# Designing a nanobody against a PilZ domain-containing protein

The target is a PilZ domain-containing protein from Candidatus Fermentithermobacillaceae bacterium.

Target sequence: MTRNDDTQRRRDYRSSAAYPVWYRDLRSVEQDGEWIRSVSRDLSGGGVCIQMPDAPPVQRKPGDLLEVQVVVPPTPVFAIAEVVRVFQDDSGAWYAGVMFASIDAGDRDRIVSAVLREGVKNR

Starting nanobody, numbered sequentially along its chain: QVQLAESGGGLVQPGGSLRLSCSASGGDSYIYAMGWYRQAPGKQRELVASITGGRSGSTNYADSVKGRFTISRDNVEKRVYLEMNNLKPEDTAVYYCNARILRGQYWGQGTQVTVSS

This is the structural model for those sequences.
């Protein structure tokens, strides 16, 4: 049971800046899906909302797994993510909100540091 | 480190059935897929069946086993099963459990399945 509320607040901070995000569908066979290049709508230590240029919604649903690369310095962060929601905005663009199911702790810290640094810069 | 333990192999007559079990233990790694591969003498290791971890639970099968083999999982115990029905001599092989994690995978030591009169 953690007593470090500051660590959790930092992980929950969301940036609306567009970060490059590559994703692919995970499959149970050796032929994983191809990487699709896109951008984040929001990003935090806990997850990312990704614009999905290849969607229709029938291809992805809550509970599906993706592998993602979140592009922050100095190298992309890899994670396994689970789709928690899929939605369309007023312009017709599709998005998926995904939660990181597996991510190295140091790599999560790199995302948190990047989004906090961006928040300070934009003030 | 994840350790995989297989069981359920053995000798069976053509037309018979076996059920393989594989359990994952150790480590804190998130396993996003588990499956079975097999390798017969003189042949390359091939996928038999696999299943993803997420709530969707997608399955895939080699064409040669479709309709005869069924993969299933028990998420609570991190265990995967392969029910093999209507076994044929060409199913004779060492069967290996496989688990996939972020940027890696683990293999079991294998269990022998022999289908012979």
């Amino acid at each position: 049971m953690t007593r470090n509320d500051d660590t959790q607040r930092r992980r929950d901070y969301r940036s609306s800046a567009a970060y490059p995000v590559w994703y692919r569908d995970l499959r149970s066979v050796e032929q994983d899906g191809e990487w699709i290049r896109s951008v984040s709508r929001d990003l935090s230590g806990g997850g990312v909302c990704i614009q999905m240029p290849d969607a229709p919604p029938v291809q992805r649903k809550p509970g599906d797994l993706l592998e993602v690369q979140v592009v922050v310095p100095p190298t992309p962060v890899f994670a396994i993510a689970e789709v928690v929601r899929v939605f369309q905005d007023d312009s017709g663009a599709w998005y998926a909100g995904v939660m990181f199911a597996s991510i190295d702790a140091g790599d999560r810290d790199r995302i948190v540091s990047a989004v906090l640094r961006e928040g300070v810069k934009n003030r | 480190q994840v350790q995989l333990a297989e069981s359920g192999g053995g000798l069976v007559q053509p037309g018979g059935s076996l059920r393989l079990s594989c359990s994952a233990s150790g480590g804190d790694s998130y396993i996003y897929a588990m499956g079975w591969y097999r390798q017969a003498p003189g042949k390359q290791r091939e996928l038999v069946a696999s299943i993803t971890g997420g709530r969707s639970g997608s399955t895939n099968y080699a064409d040669s086993v479709k309709g005869r083999f069924t993969i299933s999982r028990d998420n609570v115990e991190k265990r995967v099963y392969l029910e093999m029905n209507n076994l044929k001599p060409e199913d004779t092989a060492v069967y290996y459990c496989n688990a996939r994690i972020l940027r890696g995978q683990y293999w079991g030591q294998g269990t022998q399945v022999t289908v012979s009169s």

Every structure, and every gain or loss in binding described here, is computed rather than measured.

## Trial 1: Y30S/G54Y/R55K

The binder with Y30S/G54Y/R55K should bind far less avidly than the parent, the best design so far, which only an improvement can replace. In the parent, Tyr30 of CDR1 rests against the target's Ile80, Ala101 and Ser102, while Arg55 of CDR2 forms a salt bridge with target Glu82. Serine may be too small to replace the ring, but the variant has no reliable pose to check.

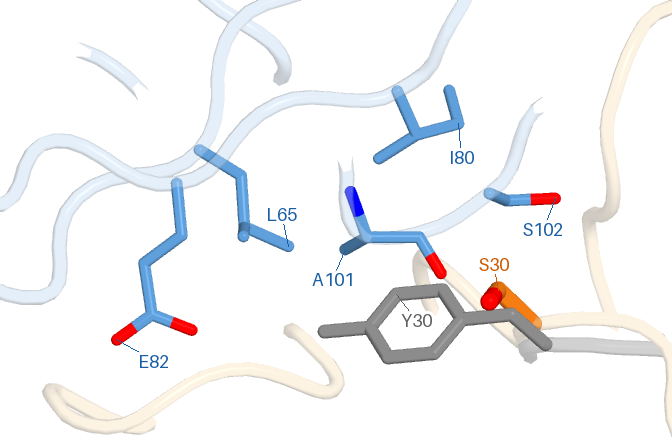
Y30S on the parent's pose near target Ile80, Ala101 and Ser102, with the old side chain gray, the new one orange and target residues blue. In every panel, a dashed line is a polar contact in that particular model; the description keeps to bonds found in a majority of the models.

## Trial 2: S50P/T52E/T59M

S50P/T52E/T59M reduces predicted binding. In CDR2, proline lacks the hydroxyl with which Ser50 hydrogen-bonds to target Ser28. Glu52 takes over bonding to that residue, but the binder's links from Arg55 to target Glu82 and from Ser56 to target Asp64 disappear, which may outweigh the gain.

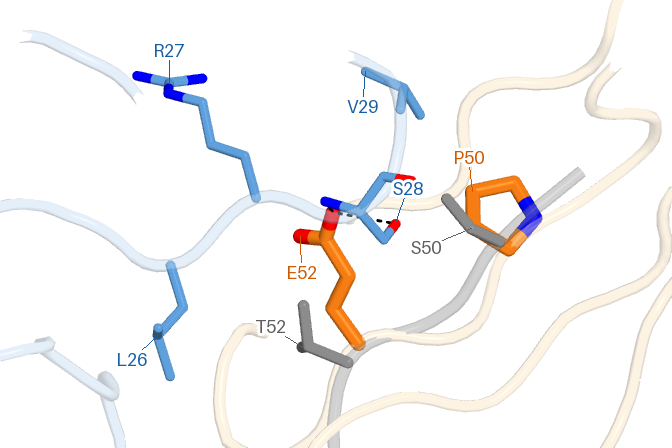
S50P and T52E beside target Arg27, Ser28 and Val29.

## Trial 3: S50Y/I51R

In the S50Y/I51R variant, the predicted interaction is weakened. The binder docks differently, with Tyr50 against target Leu26 instead of bonding to Ser28. Position 51 makes no lasting contact before or after. The ring may be too bulky for the serine's place.

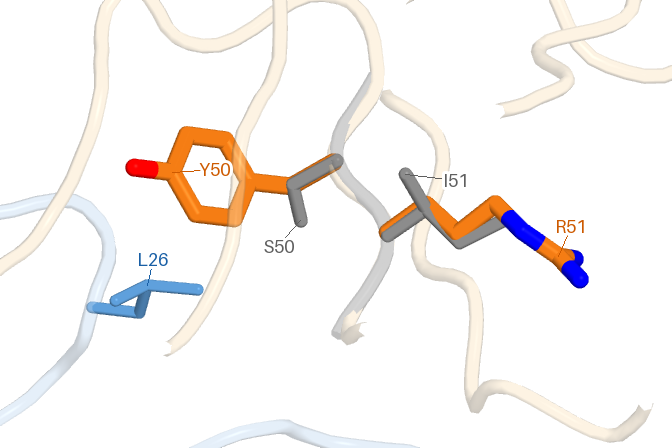
S50Y/I51R near target Leu26, with the parent laid onto the new pose.

## Trial 4: Y30I/T52V

With Y30I/T52V, the binder is predicted to end up binding much worse. Ile30 only grazes target Ser102, giving up the tyrosine's broad contact. Val52 adds target Leu26 and Leu65 to its contact with Arg27, but the pose shifts and the binder's Arg100 approaches target Arg24, a potentially repulsive pairing.

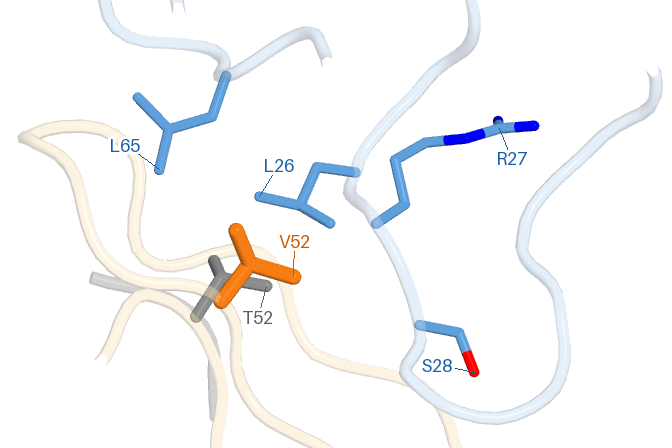
T52V among target Leu26, Arg27, Ser28 and Leu65.

## Trial 5: S50Y/I51V/T52S

Predicted affinity for S50Y/I51V/T52S drops sharply, and no dependable pose emerges. Tyrosine again displaces the small serine that bonds to target Ser28, though the other two CDR2 changes may share the cost.

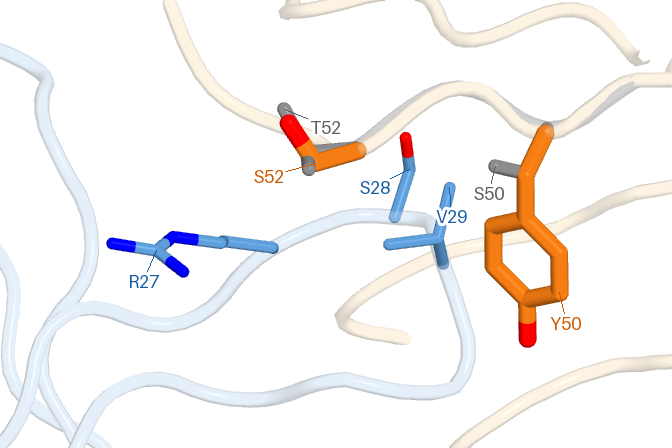
S50Y and T52S on the parent's pose near target Arg27, Ser28 and Val29.

## Trial 6: G53S/R100K

With G53S/R100K, the modelled complex seems more tightly bound, and this variant becomes the parent. In CDR3, Lys100 lies against target Val29, where arginine had no stable contact. Ser53, like the glycine, only brushes target Leu65. The lysine contact may help, although the binder's Ser56 loses a hydrogen bond to the backbone of target Asp64.

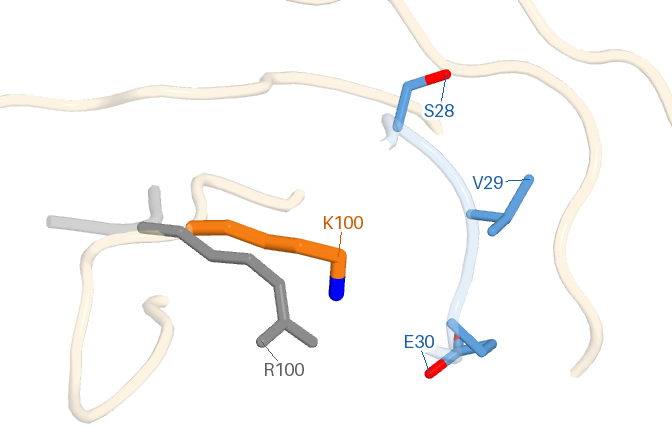
R100K beside target Ser28, Val29 and Glu30.

## Trial 7: Y32F/N98M

The binder with Y32F/N98M should bind more avidly than the parent, and both changes carry forward. Phe32 in CDR1 keeps the ring's contacts with target Leu26 and Ile80 and adds Gln31. Met98 in CDR3 reaches target Val29, which the binder's Ala33 and Leu47 also touch. Better nonpolar cover of that valine is a plausible reason.

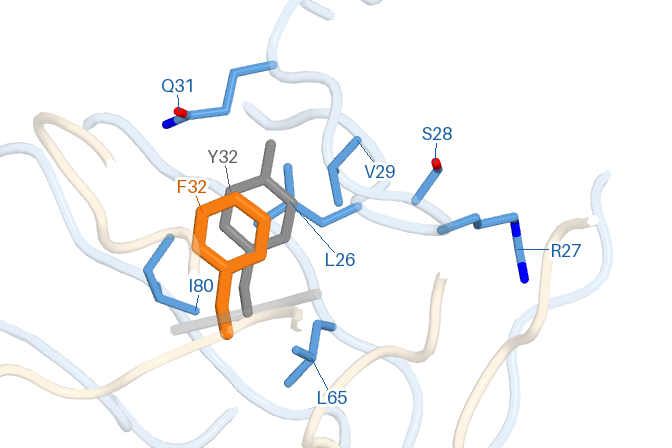
Y32F among target Leu26, Gln31 and Ile80.

## Trial 8: R55A/L102S

The effect of R55A/L102S is to reduce predicted binding. Ala55 preserves this parent's main-chain hydrogen bonds to target Gly63 and Glu82. The clearer loss is in CDR3: Leu102 lies across target Glu67, Phe78, Ala79 and Ile80, whereas serine scarcely reaches Glu67 and Ile80. That largely nonpolar patch probably needs a larger hydrophobic partner.

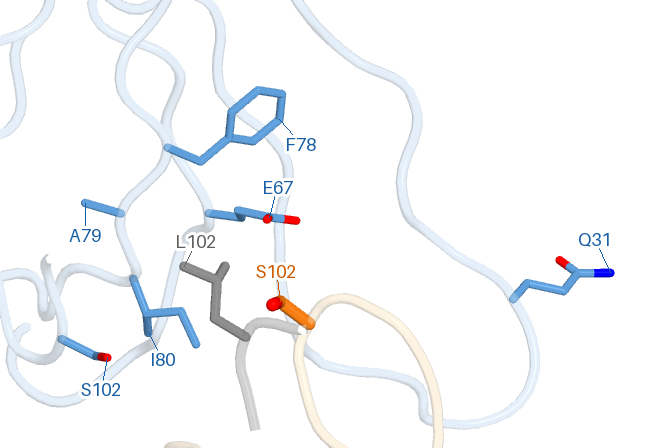
L102S facing target Glu67, Phe78, Ala79 and Ile80.

## Trial 9: F32Y/S58R/I101T

In the F32Y/S58R/I101T variant, the predicted interaction is strengthened, making it the new parent. The pose shifts, and the restored hydroxyl of Tyr32 can hydrogen-bond to target Asp32. In CDR2, Arg58 trades the serine's contact with target Arg27 for a salt bridge with Asp64, despite the like charge of nearby target Lys61. Thr101 has no regular contact. The new polar pairings may outweigh Met98 leaving target Val29.

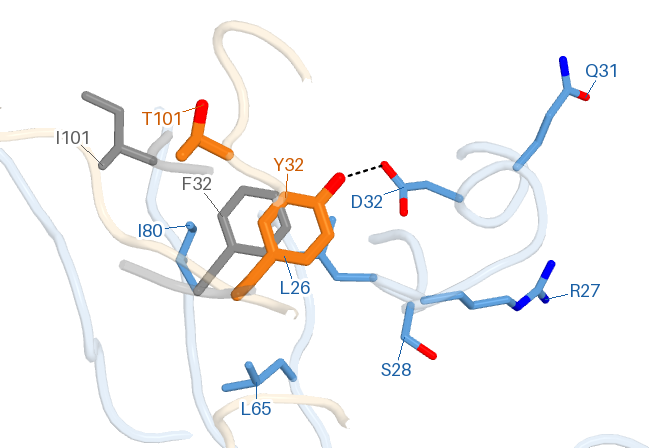
F32Y and I101T with target Leu26, Gln31, Asp32 and Ile80.

## Trial 10: M98H/K100Y

As for M98H/K100Y, the binder is expected to bind much worse, and its pose is uncertain. The parent's Met98 only skims target Ser28, but Lys100 now forms a salt bridge with target Asp32 and hydrogen-bonds to the backbone of Arg27 and Glu30. Uncharged tyrosine is unlikely to reproduce that network.

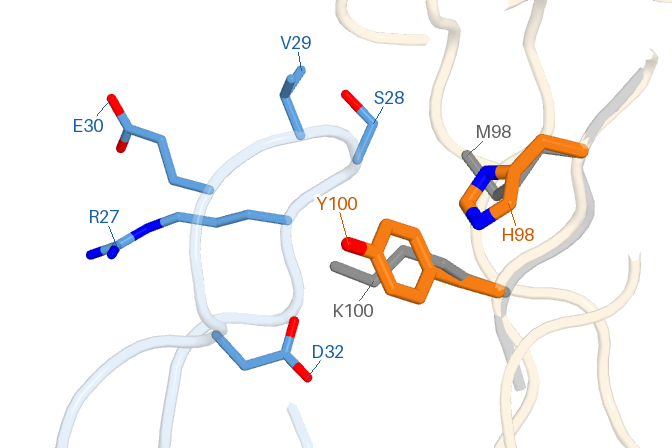
M98H/K100Y on the parent's pose near target Arg27, Ser28, Glu30 and Asp32.

## Trial 11: Y32G/S56L

Predicted affinity for Y32G/S56L goes down. Gly32 has no ring to lay against target Leu26 and no hydroxyl for Asp32. Leu56 retains a main-chain bond to target Gly63 but loses the serine's hydrogen bond to Asp64. Either loss could account for the decline.

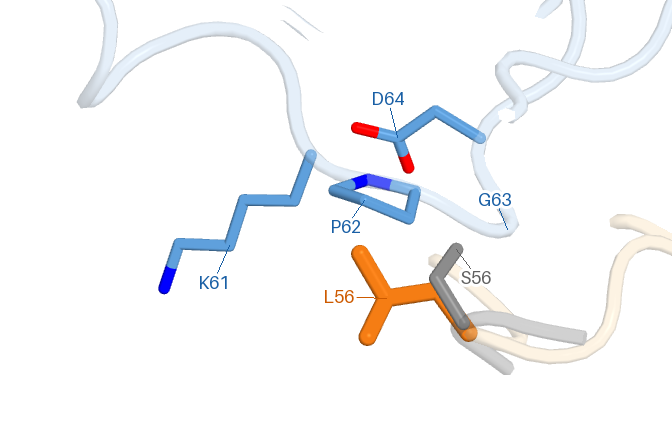
S56L beside target Lys61, Gly63 and Asp64.

## Trial 12: R55N/K100S

With R55N/K100S, the modelled complex seems more loosely bound. The pair removes the positive charges that bridge to target Glu82 and Asp32, and the binder settles differently. Asn55 has no lasting partner, while Ser100 hydrogen-bonds to target Glu67, apparently a poor substitute for two salt bridges.

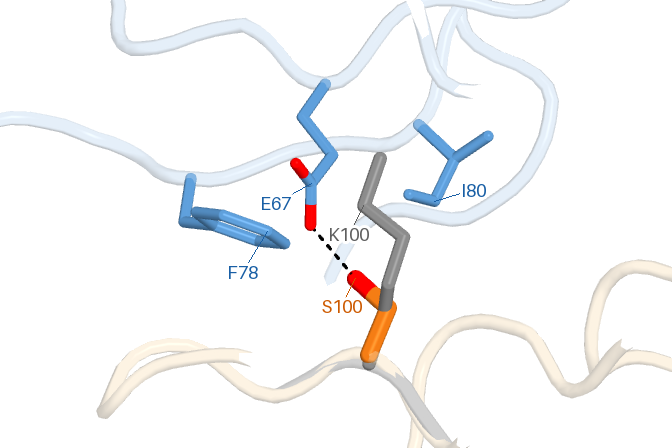
K100S near target Glu67, Phe78 and Ile80, with the parent laid onto the new pose.

## Trial 13: S50L/S56T

The binder with S50L/S56T should bind far less avidly than the parent. In a different pose, Leu50 meets target Leu26 and Arg27 instead of bonding to Ser28. Thr56 keeps a hydroxyl yet loses the serine's contacts with target Lys61, Gly63 and Asp64. Size may matter as well as polarity at these positions.

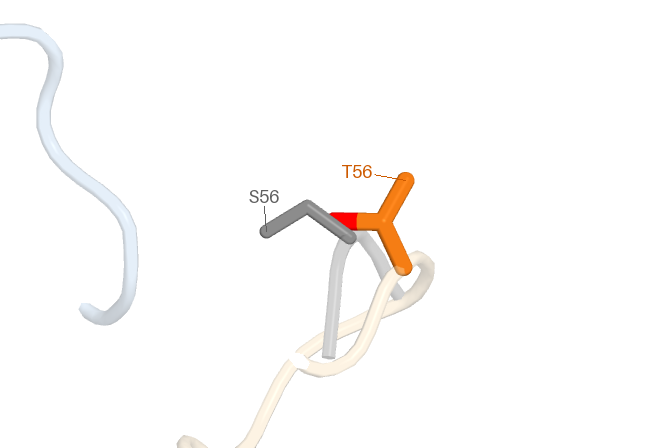
S56T, with the parent laid onto the new pose and no target residue close enough to draw.

## Trial 14: S53I/L102R

S53I/L102R cuts predicted binding substantially. Ile53 touches the target only lightly. Arg102 gains a salt bridge with target Glu67 and a contact with Phe78, but gives up the leucine's contact with Ile80. The binder's Arg55 also loses its main-chain bond to target Gly63, so the new charge pair seems insufficient compensation.

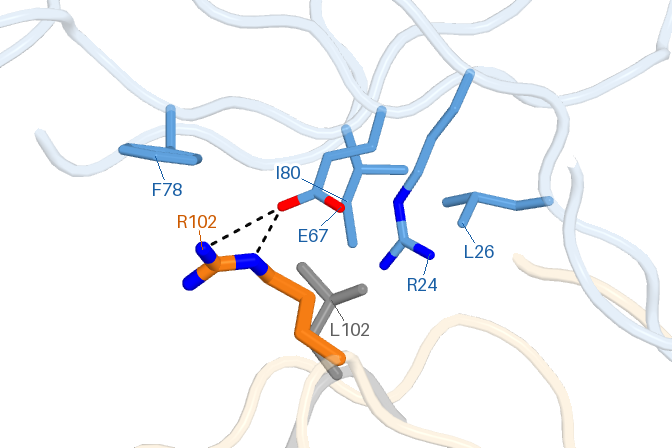
L102R near target Glu67, Phe78 and Ile80.

## Trial 15: Y30V/L102W

In the Y30V/L102W variant, the predicted interaction is greatly weakened. Both original side chains rest on target Ile80. Valine may be too short and tryptophan too large, but without a trustworthy pose their effects remain conjecture.

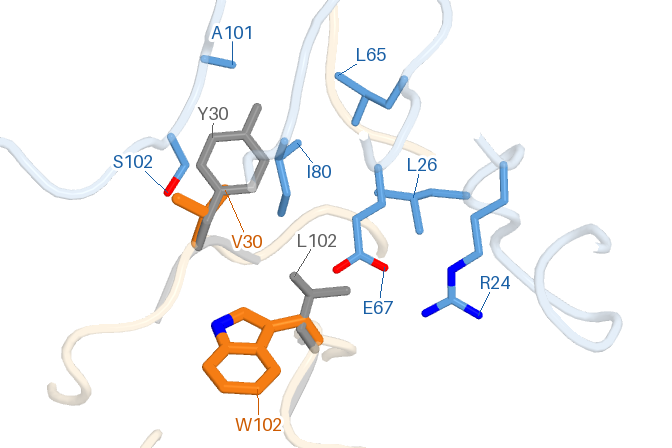
Y30V/L102W on the parent's pose near target Glu67, Ile80, Ala101 and Ser102.

## Trial 16: S56E/R58Y/K100T

With S56E/R58Y/K100T, the binder is predicted to end up binding far worse, with no well-defined pose. The changes remove the charges paired with target Asp64 and Asp32. In the parent's pose, Glu56 would also put a negative charge beside Asp64, so electrostatic mismatch is a likely contributor.

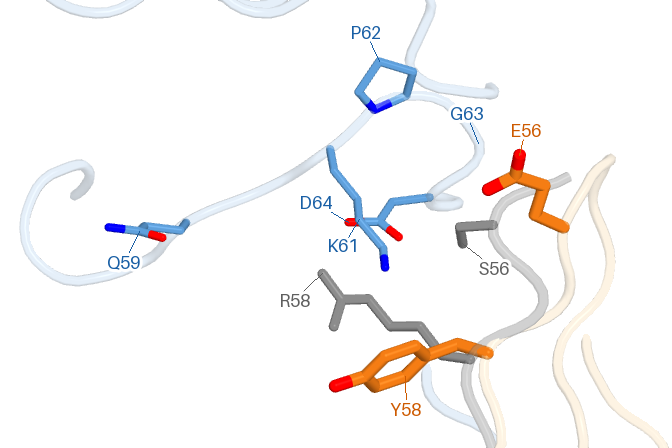
S56E and R58Y on the parent's pose near target Lys61, Gly63 and Asp64.

## Trial 17: Y32F/I51N

Predicted affinity for Y32F/I51N falls steeply. Phe32 touches target Leu26 and Ile80 but cannot hydrogen-bond to Asp32, and Asn51 loses the isoleucine's faint contact with target Ser28. As the pose shifts, the binder's Tyr30 leaves target Ile80 and Ala101. Y32F was part of a gain in trial 7, so its value may depend on the parent, or I51N may be responsible.

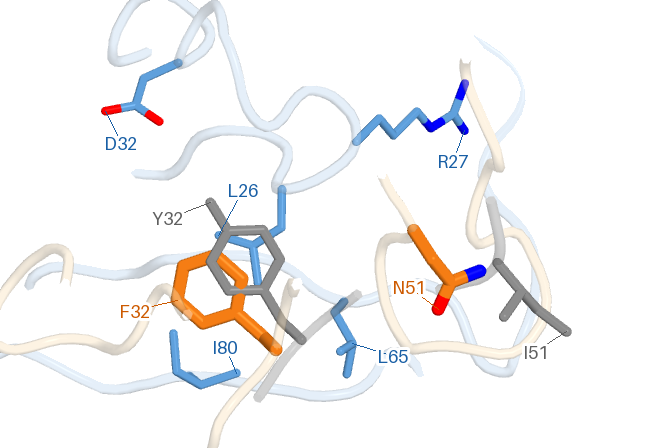
Y32F/I51N with target Leu26, Asp32 and Ile80.

## Trial 18: S50L/S56I/R58F

With S50L/S56I/R58F, the modelled complex seems far more loosely bound. Three nonpolar side chains replace the CDR2 residues that bond to target Ser28, Gly63 and Asp64. The binder repositions, with Leu50 on target Leu26 and Phe58 on target Glu82, Met99 and Ala101. This packing apparently cannot replace the polar network.

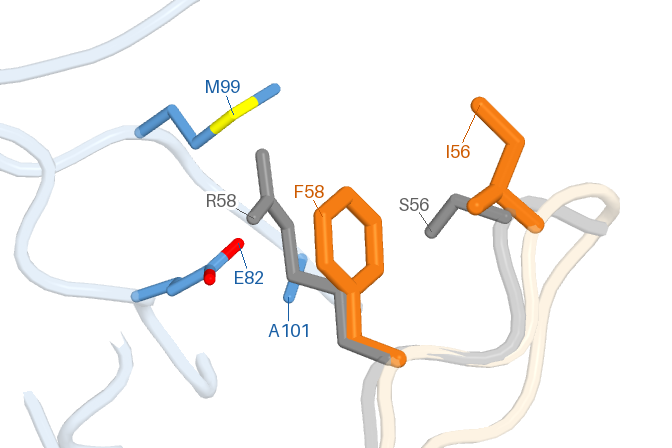
S56I and R58F near target Glu82, Met99 and Ala101, with the parent laid onto the new pose.

## What the predictions favor

The best design comes from trial 9 and carries G53S/S58R/N98M/R100K/I101T, with Tyr32 restored. It has a confidently modelled interface and is predicted to bind far better than the starting nanobody.

Final sequence: QVQLAESGGGLVQPGGSLRLSCSASGGDSYIYAMGWYRQAPGKQRELVASITSGRSGRTNYADSVKGRFTISRDNVEKRVYLEMNNLKPEDTAVYYCMAKTLRGQYWGQGTQVTVSS

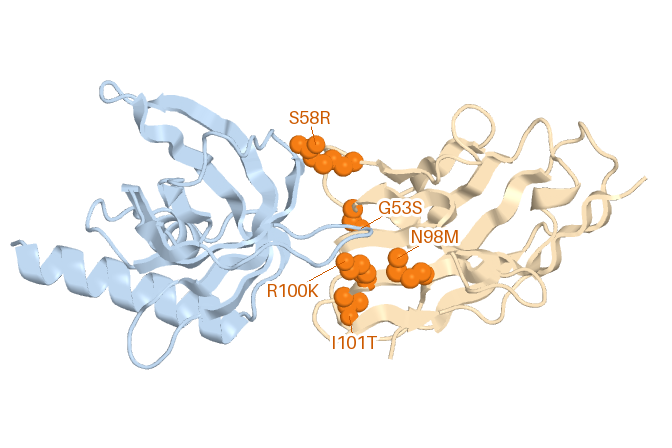
The final complex, with the target pale blue, the binder pale orange and side chains that differ from the start as orange spheres.

Because every trial combines changes, the preferences at single positions are inferences. Around target Ile80, the predictions favor an aromatic ring at binder position 30 and a medium-sized hydrophobic leucine at 102. Binder position 32 suits a ring against target Leu26, with a hydroxyl for Asp32 in the final pose.

They also favor small polar serines at binder positions 50 and 56, bonding to target Ser28 and to Gly63 and Asp64. Positive side chains complete the interface: binder Arg55 pairs with target Glu82, Arg58 with Asp64, and Lys100 with Asp32.

The changes to avoid are those that enlarge these serines, remove these positive charges or strip away the rings. New contacts offer little predicted benefit when they come at the expense of this arrangement.